Scientist: The target is a DUF3024 domain-containing protein from Acidiferrobacter: MNDLVAPPIHPNDVDRRRILRLLKNRRRYRYVTPTVLPGPEGYIVRSPCCSRTVDSAGGVIDVAWLRFRSGHNVWHLYRRDHITDAWVIQSAQPSLAEAVAELNDDPARVYWA

The starting binder is a nanobody, numbered sequentially along its chain: QVQLQESGGGLVQAGGSLRLSCAASERTFWISAMGWFRQAPGREREFLAQITLKTGSTYYAESVKDRTTISRDNAKNTVYLEMNNLNADDTGIYFCAAGLLGASSDAEDYFYWGQGTQVTVSS

Here is the predicted structure of the unmutated complex.
Amino acid sequence: MNDLVAPPIHPNDVDRRRILRLLKNRRRYRYVTPTVLPGPEGYIVRSPCCSRTVDSAGGVIDVAWLRFRSGHNVWHLYRRDHITDAWVIQSAQPSLAEAVAELNDDPARVYWA
Amino acid sequence: QVQLQESGGGLVQAGGSLRLSCAASERTFWISAMGWFRQAPGREREFLAQITLKTGSTYYAESVKDRTTISRDNAKNTVYLEMNNLNADDTGIYFCAAGLLGASSDAEDYFYWGQGTQVTVSS
């Protein structure tokens, strides 16, 4: 069959659904239902807002941007700064699973607000 | 999907000014910055300026910062480029672009592009 497997192009629906499934392993905020959207070179995770001070418009906030850097085979994980609307890099991870694990654990409490 | 449309190009006299507009068809909630690039024939695309949409912070290429202004009107989903004291080297196609990262001059960080508008500077 194929001796080499071409790297997947991101975003794709298979990995989008995988991220959504992996997000069920969150340490906190299990009462909200996040969504995973196709985004630039990866995925945008959105969630109902857990803090009234973060989202004055109410409802849904951007939690994370998972960006695959194909030249380095690495996942960049960004948080959204809701005061400035800036995307701020938080880490680089060798795999999608490890990036989502950091998002689920949120040890610095910077993604889910 | 976000679509960007540039306007305001055309023929300009040397020493004159250009004033370009870029309208976004809608504001995608994750886009945080818009900017301008240009491309002269036979040359690579060149960063000119960026503005962050929420804060209004600006970032300019050194080569043009003393004669260039980027601004925004968020109610109209529009950004503007003004450049003064034009010369023949300013001739090219001017592109509007949008991305997620502030203070970036790297075209790879812009994920939405307009079709471009031609600016021609006559002597």

Colleague: All structures and binding effects here, however believable, are computed rather than measured.

Scientist: The first step edits the binder with F29V/L101F/D109Q. What happens?

Colleague: The predicted effect is strongly negative. In the parent sequence, F29 in CDR1 rests on target L37, R46 and D62. In CDR3, L101 meets target W65, Y78 and W87, and D109 forms a salt bridge with target R67. Glutamine lacks that charge, but with no reliable pose for the variant, no edit can be singled out.

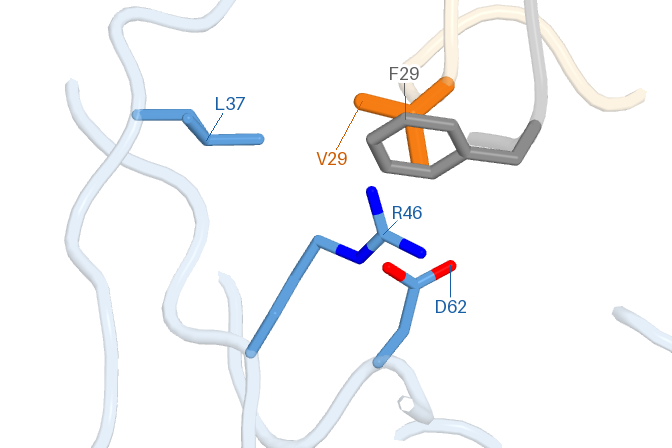
F29V beside target L37, R46 and D62, with the old side chain gray, the new one orange and target residues blue. In every panel, a dashed line is a polar contact in that particular model; the discussion ignores those that don't recur across predictions.

Scientist: What about F29M/W30E/Y112D?

Colleague: Predicted affinity is lower. W30 in CDR1 lies against target P40, I44 and W87. Glutamate trades that packing for a salt bridge with target R80, but sits near target D62 and D85, which probably repel it. M29 shifts to target P40, and D112 loses the tyrosine's faint contact there.

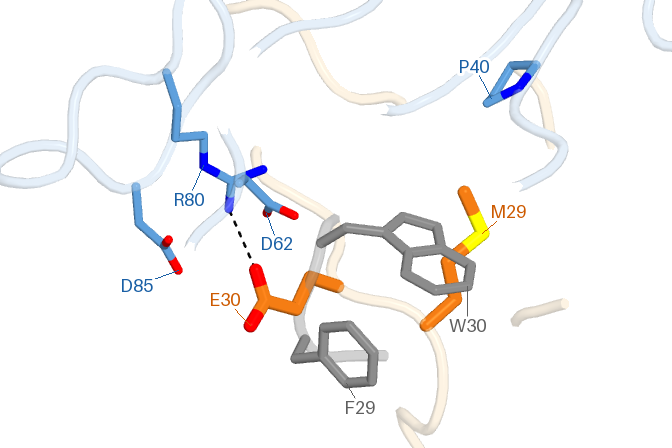
W30E and F29M with target P40, D62, R80 and D85, the old binder overlaid on the new pose.

Scientist: And T55H alone?

Colleague: That brings a large predicted loss. T55 in CDR2 sits against target T84, in a loop. No dependable pose emerges with histidine, whose ring may be too bulky there.

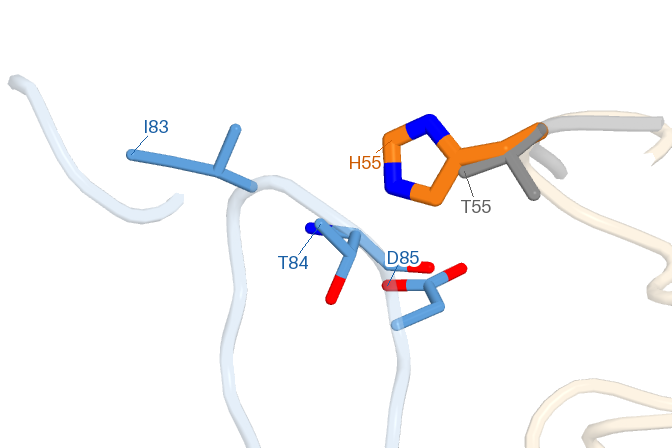
T55H, overlaid on the earlier pose, near target I83, T84 and D85.

Scientist: How does L100I/F111N fare?

Colleague: It is predicted to weaken binding greatly. Both CDR3 residues cover target P40 and W65, with L100 also reaching target W87 and F111 target E41. Small, polar asparagine seems ill suited to this largely nonpolar patch, though the pose is uncertain and either edit could be responsible.

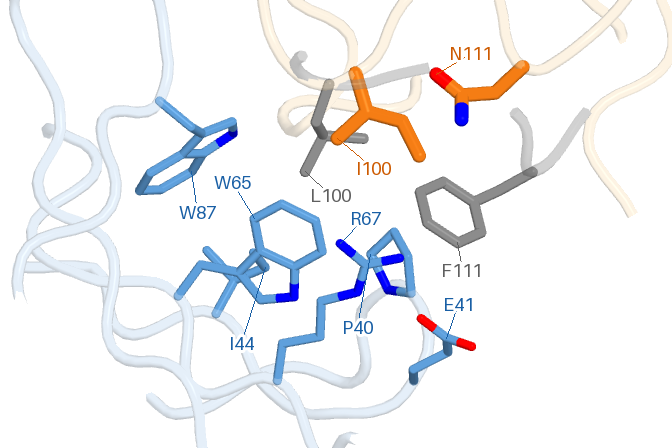
L100I/F111N with target P40, E41, I44, W65, R67 and W87.

Scientist: Next is F29D/F111L.

Colleague: Predicted affinity is far lower. Two aromatic rings disappear, one from target L37, R46 and D62, the other from target P40, E41 and W65. Aspartate could attract the arginine or repel the target's own aspartate; no trustworthy pose settles which.

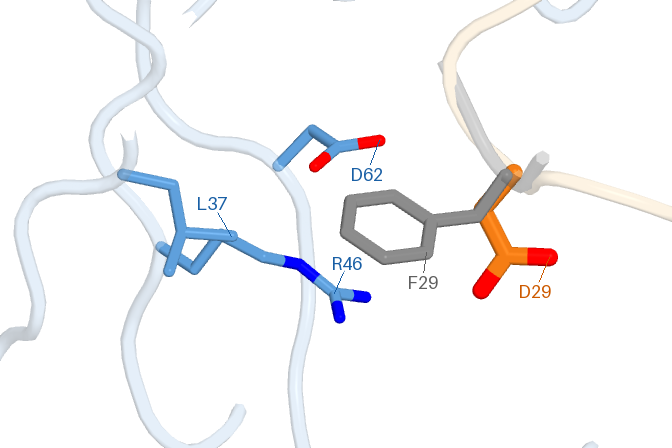
F29D, overlaid on the earlier pose, near target L37, R46 and D62.

Scientist: What does F29Q do by itself?

Colleague: The predicted effect is negative. Glutamine hydrogen-bonds to target R46 but gives up the ring's packing. Binder W30 also loses its packing and backbone hydrogen bond with target W87, and binder K54 stops packing against target I83. One new polar contact apparently cannot repay all that.

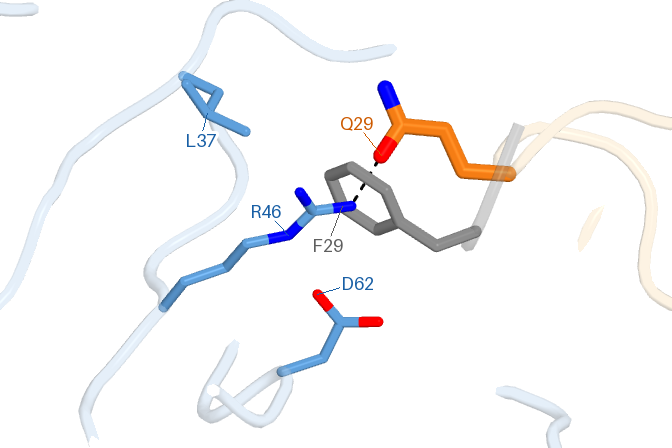
F29Q beside target L37, R46 and D62.

Scientist: Then L101V/F111L/Y112N?

Colleague: This step gives a predicted loss. The shorter V101 retains target W65 and Y78 but misses W87, L111 keeps only target P40, and N112 makes no lasting contact. Binder F29 loses its packing too. New contacts, including a backbone hydrogen bond from binder G102 to target W87, seem not to offset the thinner hydrophobic cover.

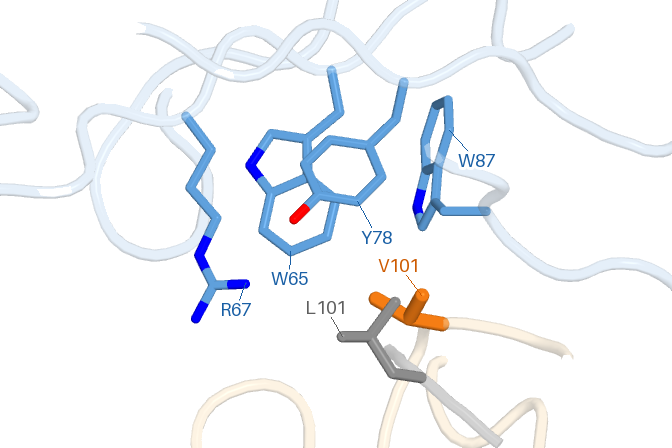
L101V with target W65, R67, Y78 and W87.

Scientist: What comes of W30M/K54Y?

Colleague: Predicted affinity falls sharply. K54 in CDR2 lies along target I83, T84 and D85, forming a salt bridge with D85 and a hydrogen bond to the target H82 backbone. Tyrosine lacks its charge, while methionine removes the broad ring at binder position 30. Both could matter, but no convincing pose remains.

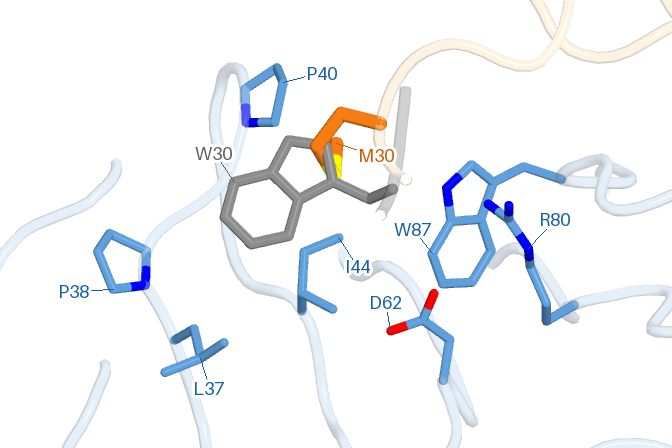
W30M among target L37, P38, P40, I44, D62, R80 and W87.

Scientist: And S32E/D109A?

Colleague: The predicted effect is heavily negative, with no reliable pose. S32 in CDR1 only grazes target D85 and W87, so glutamate might crowd that spot and repel D85. Alanine, meanwhile, cannot make the salt bridge to target R67.

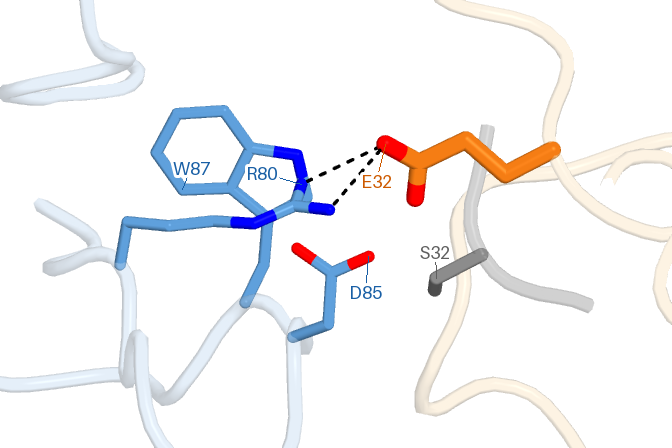
S32E near target R80, D85 and W87.

Scientist: Suppose the step is F29Y/S32R/L100I.

Colleague: A large loss is predicted. Tyrosine adds a hydroxyl near target R46 and D62, and isoleucine moves a branch beside target W65 and W87. Arginine might complement target D85, but is much bigger than serine. Without a dependable pose, the cause stays open.

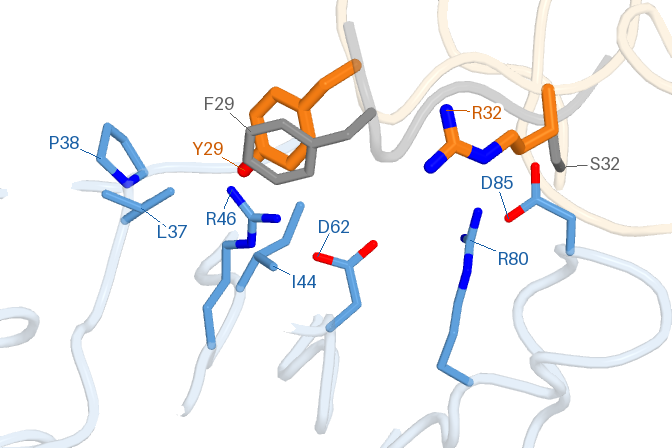
F29Y and S32R with target L37, P38, I44, R46, D62, R80 and D85.

Scientist: How about K54P/F111W?

Colleague: These edits are predicted to weaken binding severely. Proline constrains the CDR2 backbone and cannot replace lysine's bonds to target H82 and D85. Tryptophan enlarges the ring against target P40, E41 and W65. The pose is too uncertain to divide the blame.

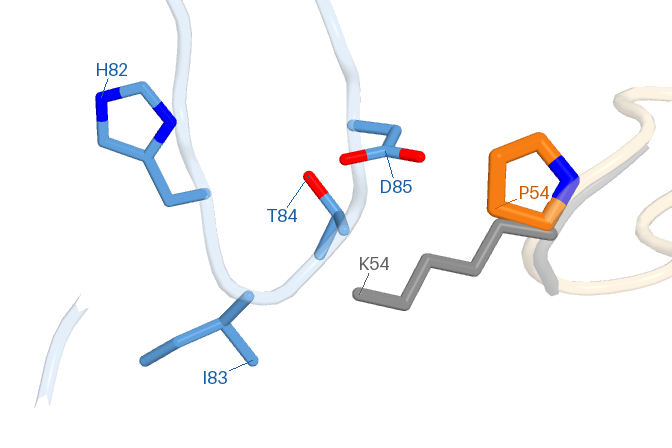
K54P, overlaid on the earlier pose, near target H82, I83, T84 and D85.

Scientist: What does T55V do?

Colleague: Predicted affinity is higher, and this becomes the parent sequence. Valine touches target T84 just as threonine does, so the contacts alone don't explain the gain. It keeps threonine's shape while replacing a hydroxyl with a methyl. Given the histidine result, the spot probably prefers something compact and nonpolar.

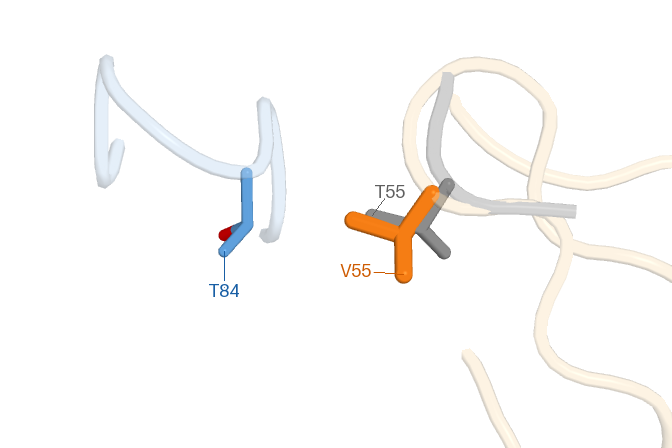
T55V beside target T84.

Scientist: And L100I alone, on that parent sequence?

Colleague: Predicted affinity is essentially unchanged, so leucine stays. Isoleucine covers the same target P40, W65 and W87, although binder W30 loses target L37 and W87 while binder F29 gains target I44. This suggests that the accompanying edits drive the earlier losses involving L100I, though the parent sequence differs.

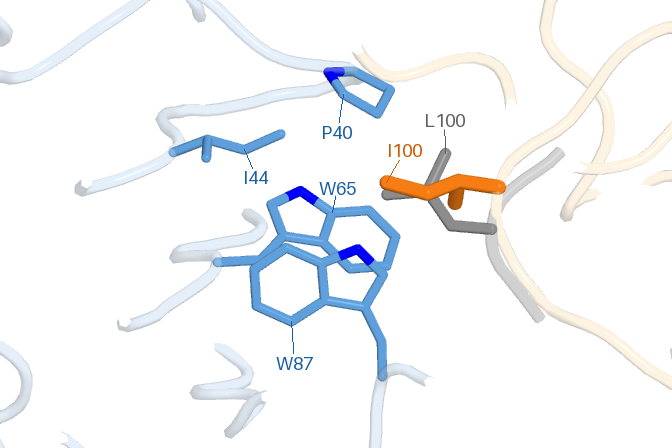
L100I with target P40, I44, W65 and W87.

Scientist: Now take F29D/I31D.

Colleague: The predicted loss is large. D29 forms a salt bridge with target R46 but leaves target L37, and D31 loses isoleucine's slight contact with target R80. Binder W30 also detaches from target L37 and W87. The salt bridge apparently cannot compensate for the disturbed CDR1 packing.

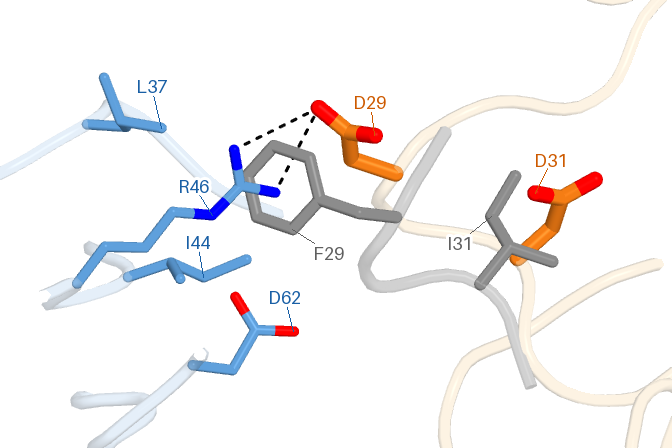
F29D/I31D with target L37, I44, R46 and D62.

Scientist: What follows from W30Y/A107L?

Colleague: The pair is predicted to strengthen binding, and both edits join the parent sequence. Tyrosine gives up target L37 but preserves the packing on target P40, I44 and W87, plus the backbone hydrogen bond to W87. A smaller aromatic ring thus seems sufficient. Binder position 107 has no steady target contact before or after, and the contacts don't reveal which edit helps.

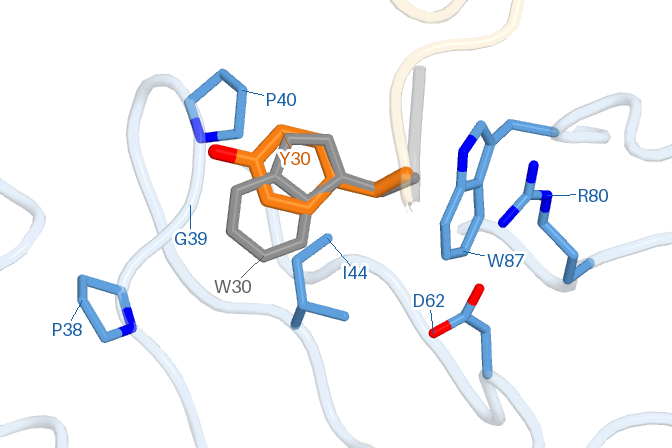
W30Y among target P38, G39, P40, I44, D62, R80 and W87.

Scientist: Then Y30E/L100M?

Colleague: Predicted affinity is much lower. M100 keeps all three of leucine's partners, whereas E30 holds only target P40, losing I44 and W87, backbone hydrogen bond included. Binder K54 also slips off target I83. Glutamate is the likelier cause, as a charged group is a poor substitute for a ring on this surface.

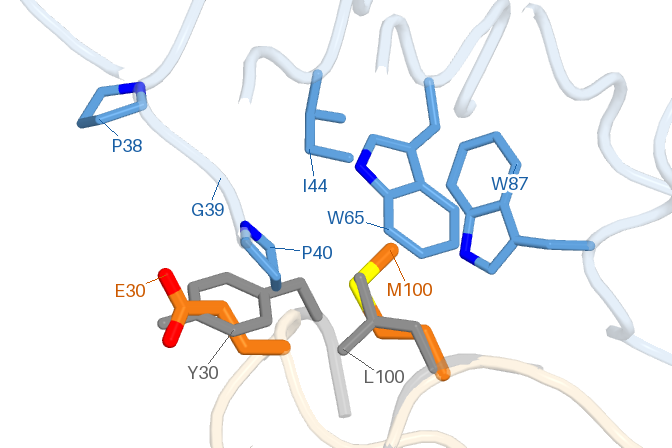
Y30E/L100M with target P38, G39, P40, I44, W65 and W87, the old binder overlaid on the new pose.

Scientist: What about F29N/V55H?

Colleague: The predicted effect is strongly negative. N29 keeps the backbone hydrogen bond to target R80 but none of phenylalanine's packing. H55 exchanges packing on target T84 for a hydrogen bond to the target I83 backbone, and neighboring binder K54 stops packing on both. That fits the earlier T55H loss, although F29N may contribute.

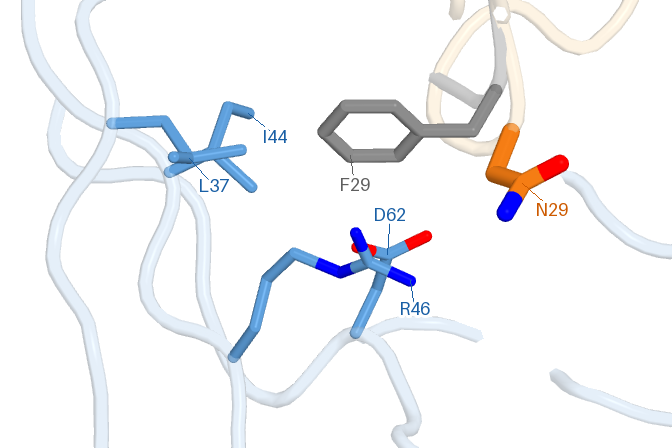
F29N near target L37, I44, R46 and D62.

Scientist: And T28P/F29S/G102M?

Colleague: This step yields a predicted gain, and all three edits enter the parent sequence. S29 sheds the ring's packing but hydrogen-bonds to target D62 and keeps the backbone bond to target R80. M102 adds a CDR3 contact with target A86, and binder S32 gains a hydrogen bond to the target D85 backbone, though binder L101 leaves target W87. P28, like the threonine it replaces, makes no steady contact, but might stiffen CDR1. The credit can't be divided, yet position 29 evidently need not be aromatic in this setting.

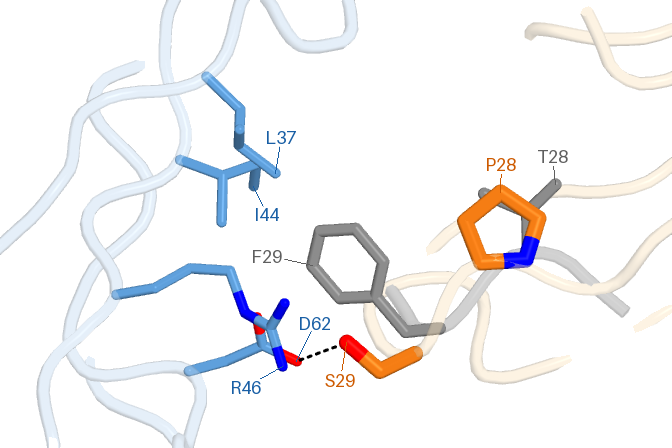
F29S and T28P with target L37, I44, R46 and D62.

Scientist: How does S32E/L100W/L101Q turn out?

Colleague: Predicted affinity drops steeply, and no reliable pose remains. Glutamate replaces the serine bonded to the target D85 backbone, tryptophan may overfill leucine's space by target P40, W65 and W87, and glutamine puts a polar group against target W65 and Y78. Any of these could contribute.

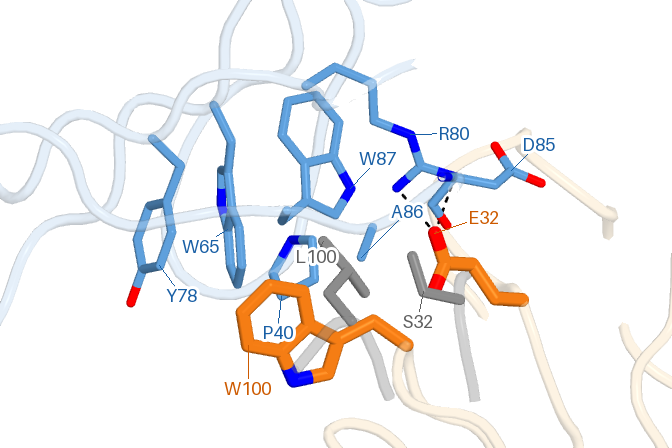
L100W and S32E with target P40, W65, Y78, R80, D85, A86 and W87.

Scientist: Which design is best overall?

Colleague: The one carrying T28P/F29S/W30Y/T55V/G102M/A107L, which has a confidently modelled interface and far higher predicted affinity than the start: QVQLQESGGGLVQAGGSLRLSCAASERPSYISAMGWFRQAPGREREFLAQITLKVGSTYYAESVKDRTTISRDNAKNTVYLEMNNLNADDTGIYFCAAGLLMASSDLEDYFYWGQGTQVTVSS

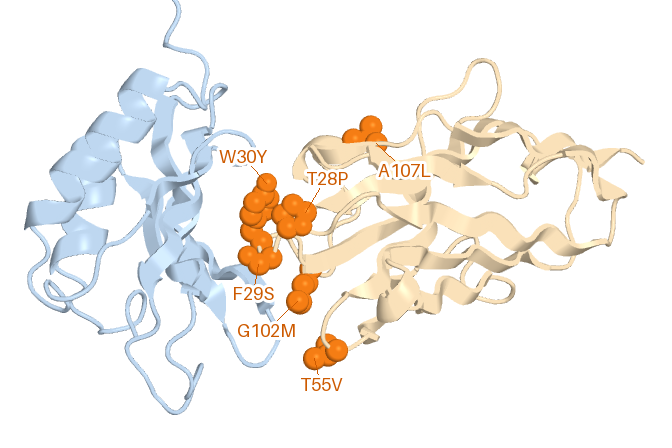
The whole final complex, with the target pale blue, the binder pale orange and side chains that differ from the start as orange spheres.

Scientist: So what does this target want from a binder?

Colleague: The predictions favor hydrophobic cover over target P40, I44, W65, Y78 and W87. The binder supplies it with an aromatic ring at 30, medium-sized aliphatic side chains at 100 and 101, and phenylalanine at 111, while M102 extends it to target A86. Binder position 55 favors compact, nonpolar valine against target T84.

Around that patch, the favored design pairs opposite charges: binder K54 with target D85, binder D109 with target R67, and binder E108 with target R69. Small serines at binder positions 29 and 32 hydrogen-bond to target D62 and the D85 backbone.

The predictions argue against histidine at 55 and, in the starting context, glutamine at 29. Less certainly, since these edits come in combinations, they disfavor acidic residues at binder positions 29 to 32, a large residue at 32, and replacing K54, L101, D109 or F111. A new salt bridge or hydrogen bond seems a poor trade when it costs the packing around it.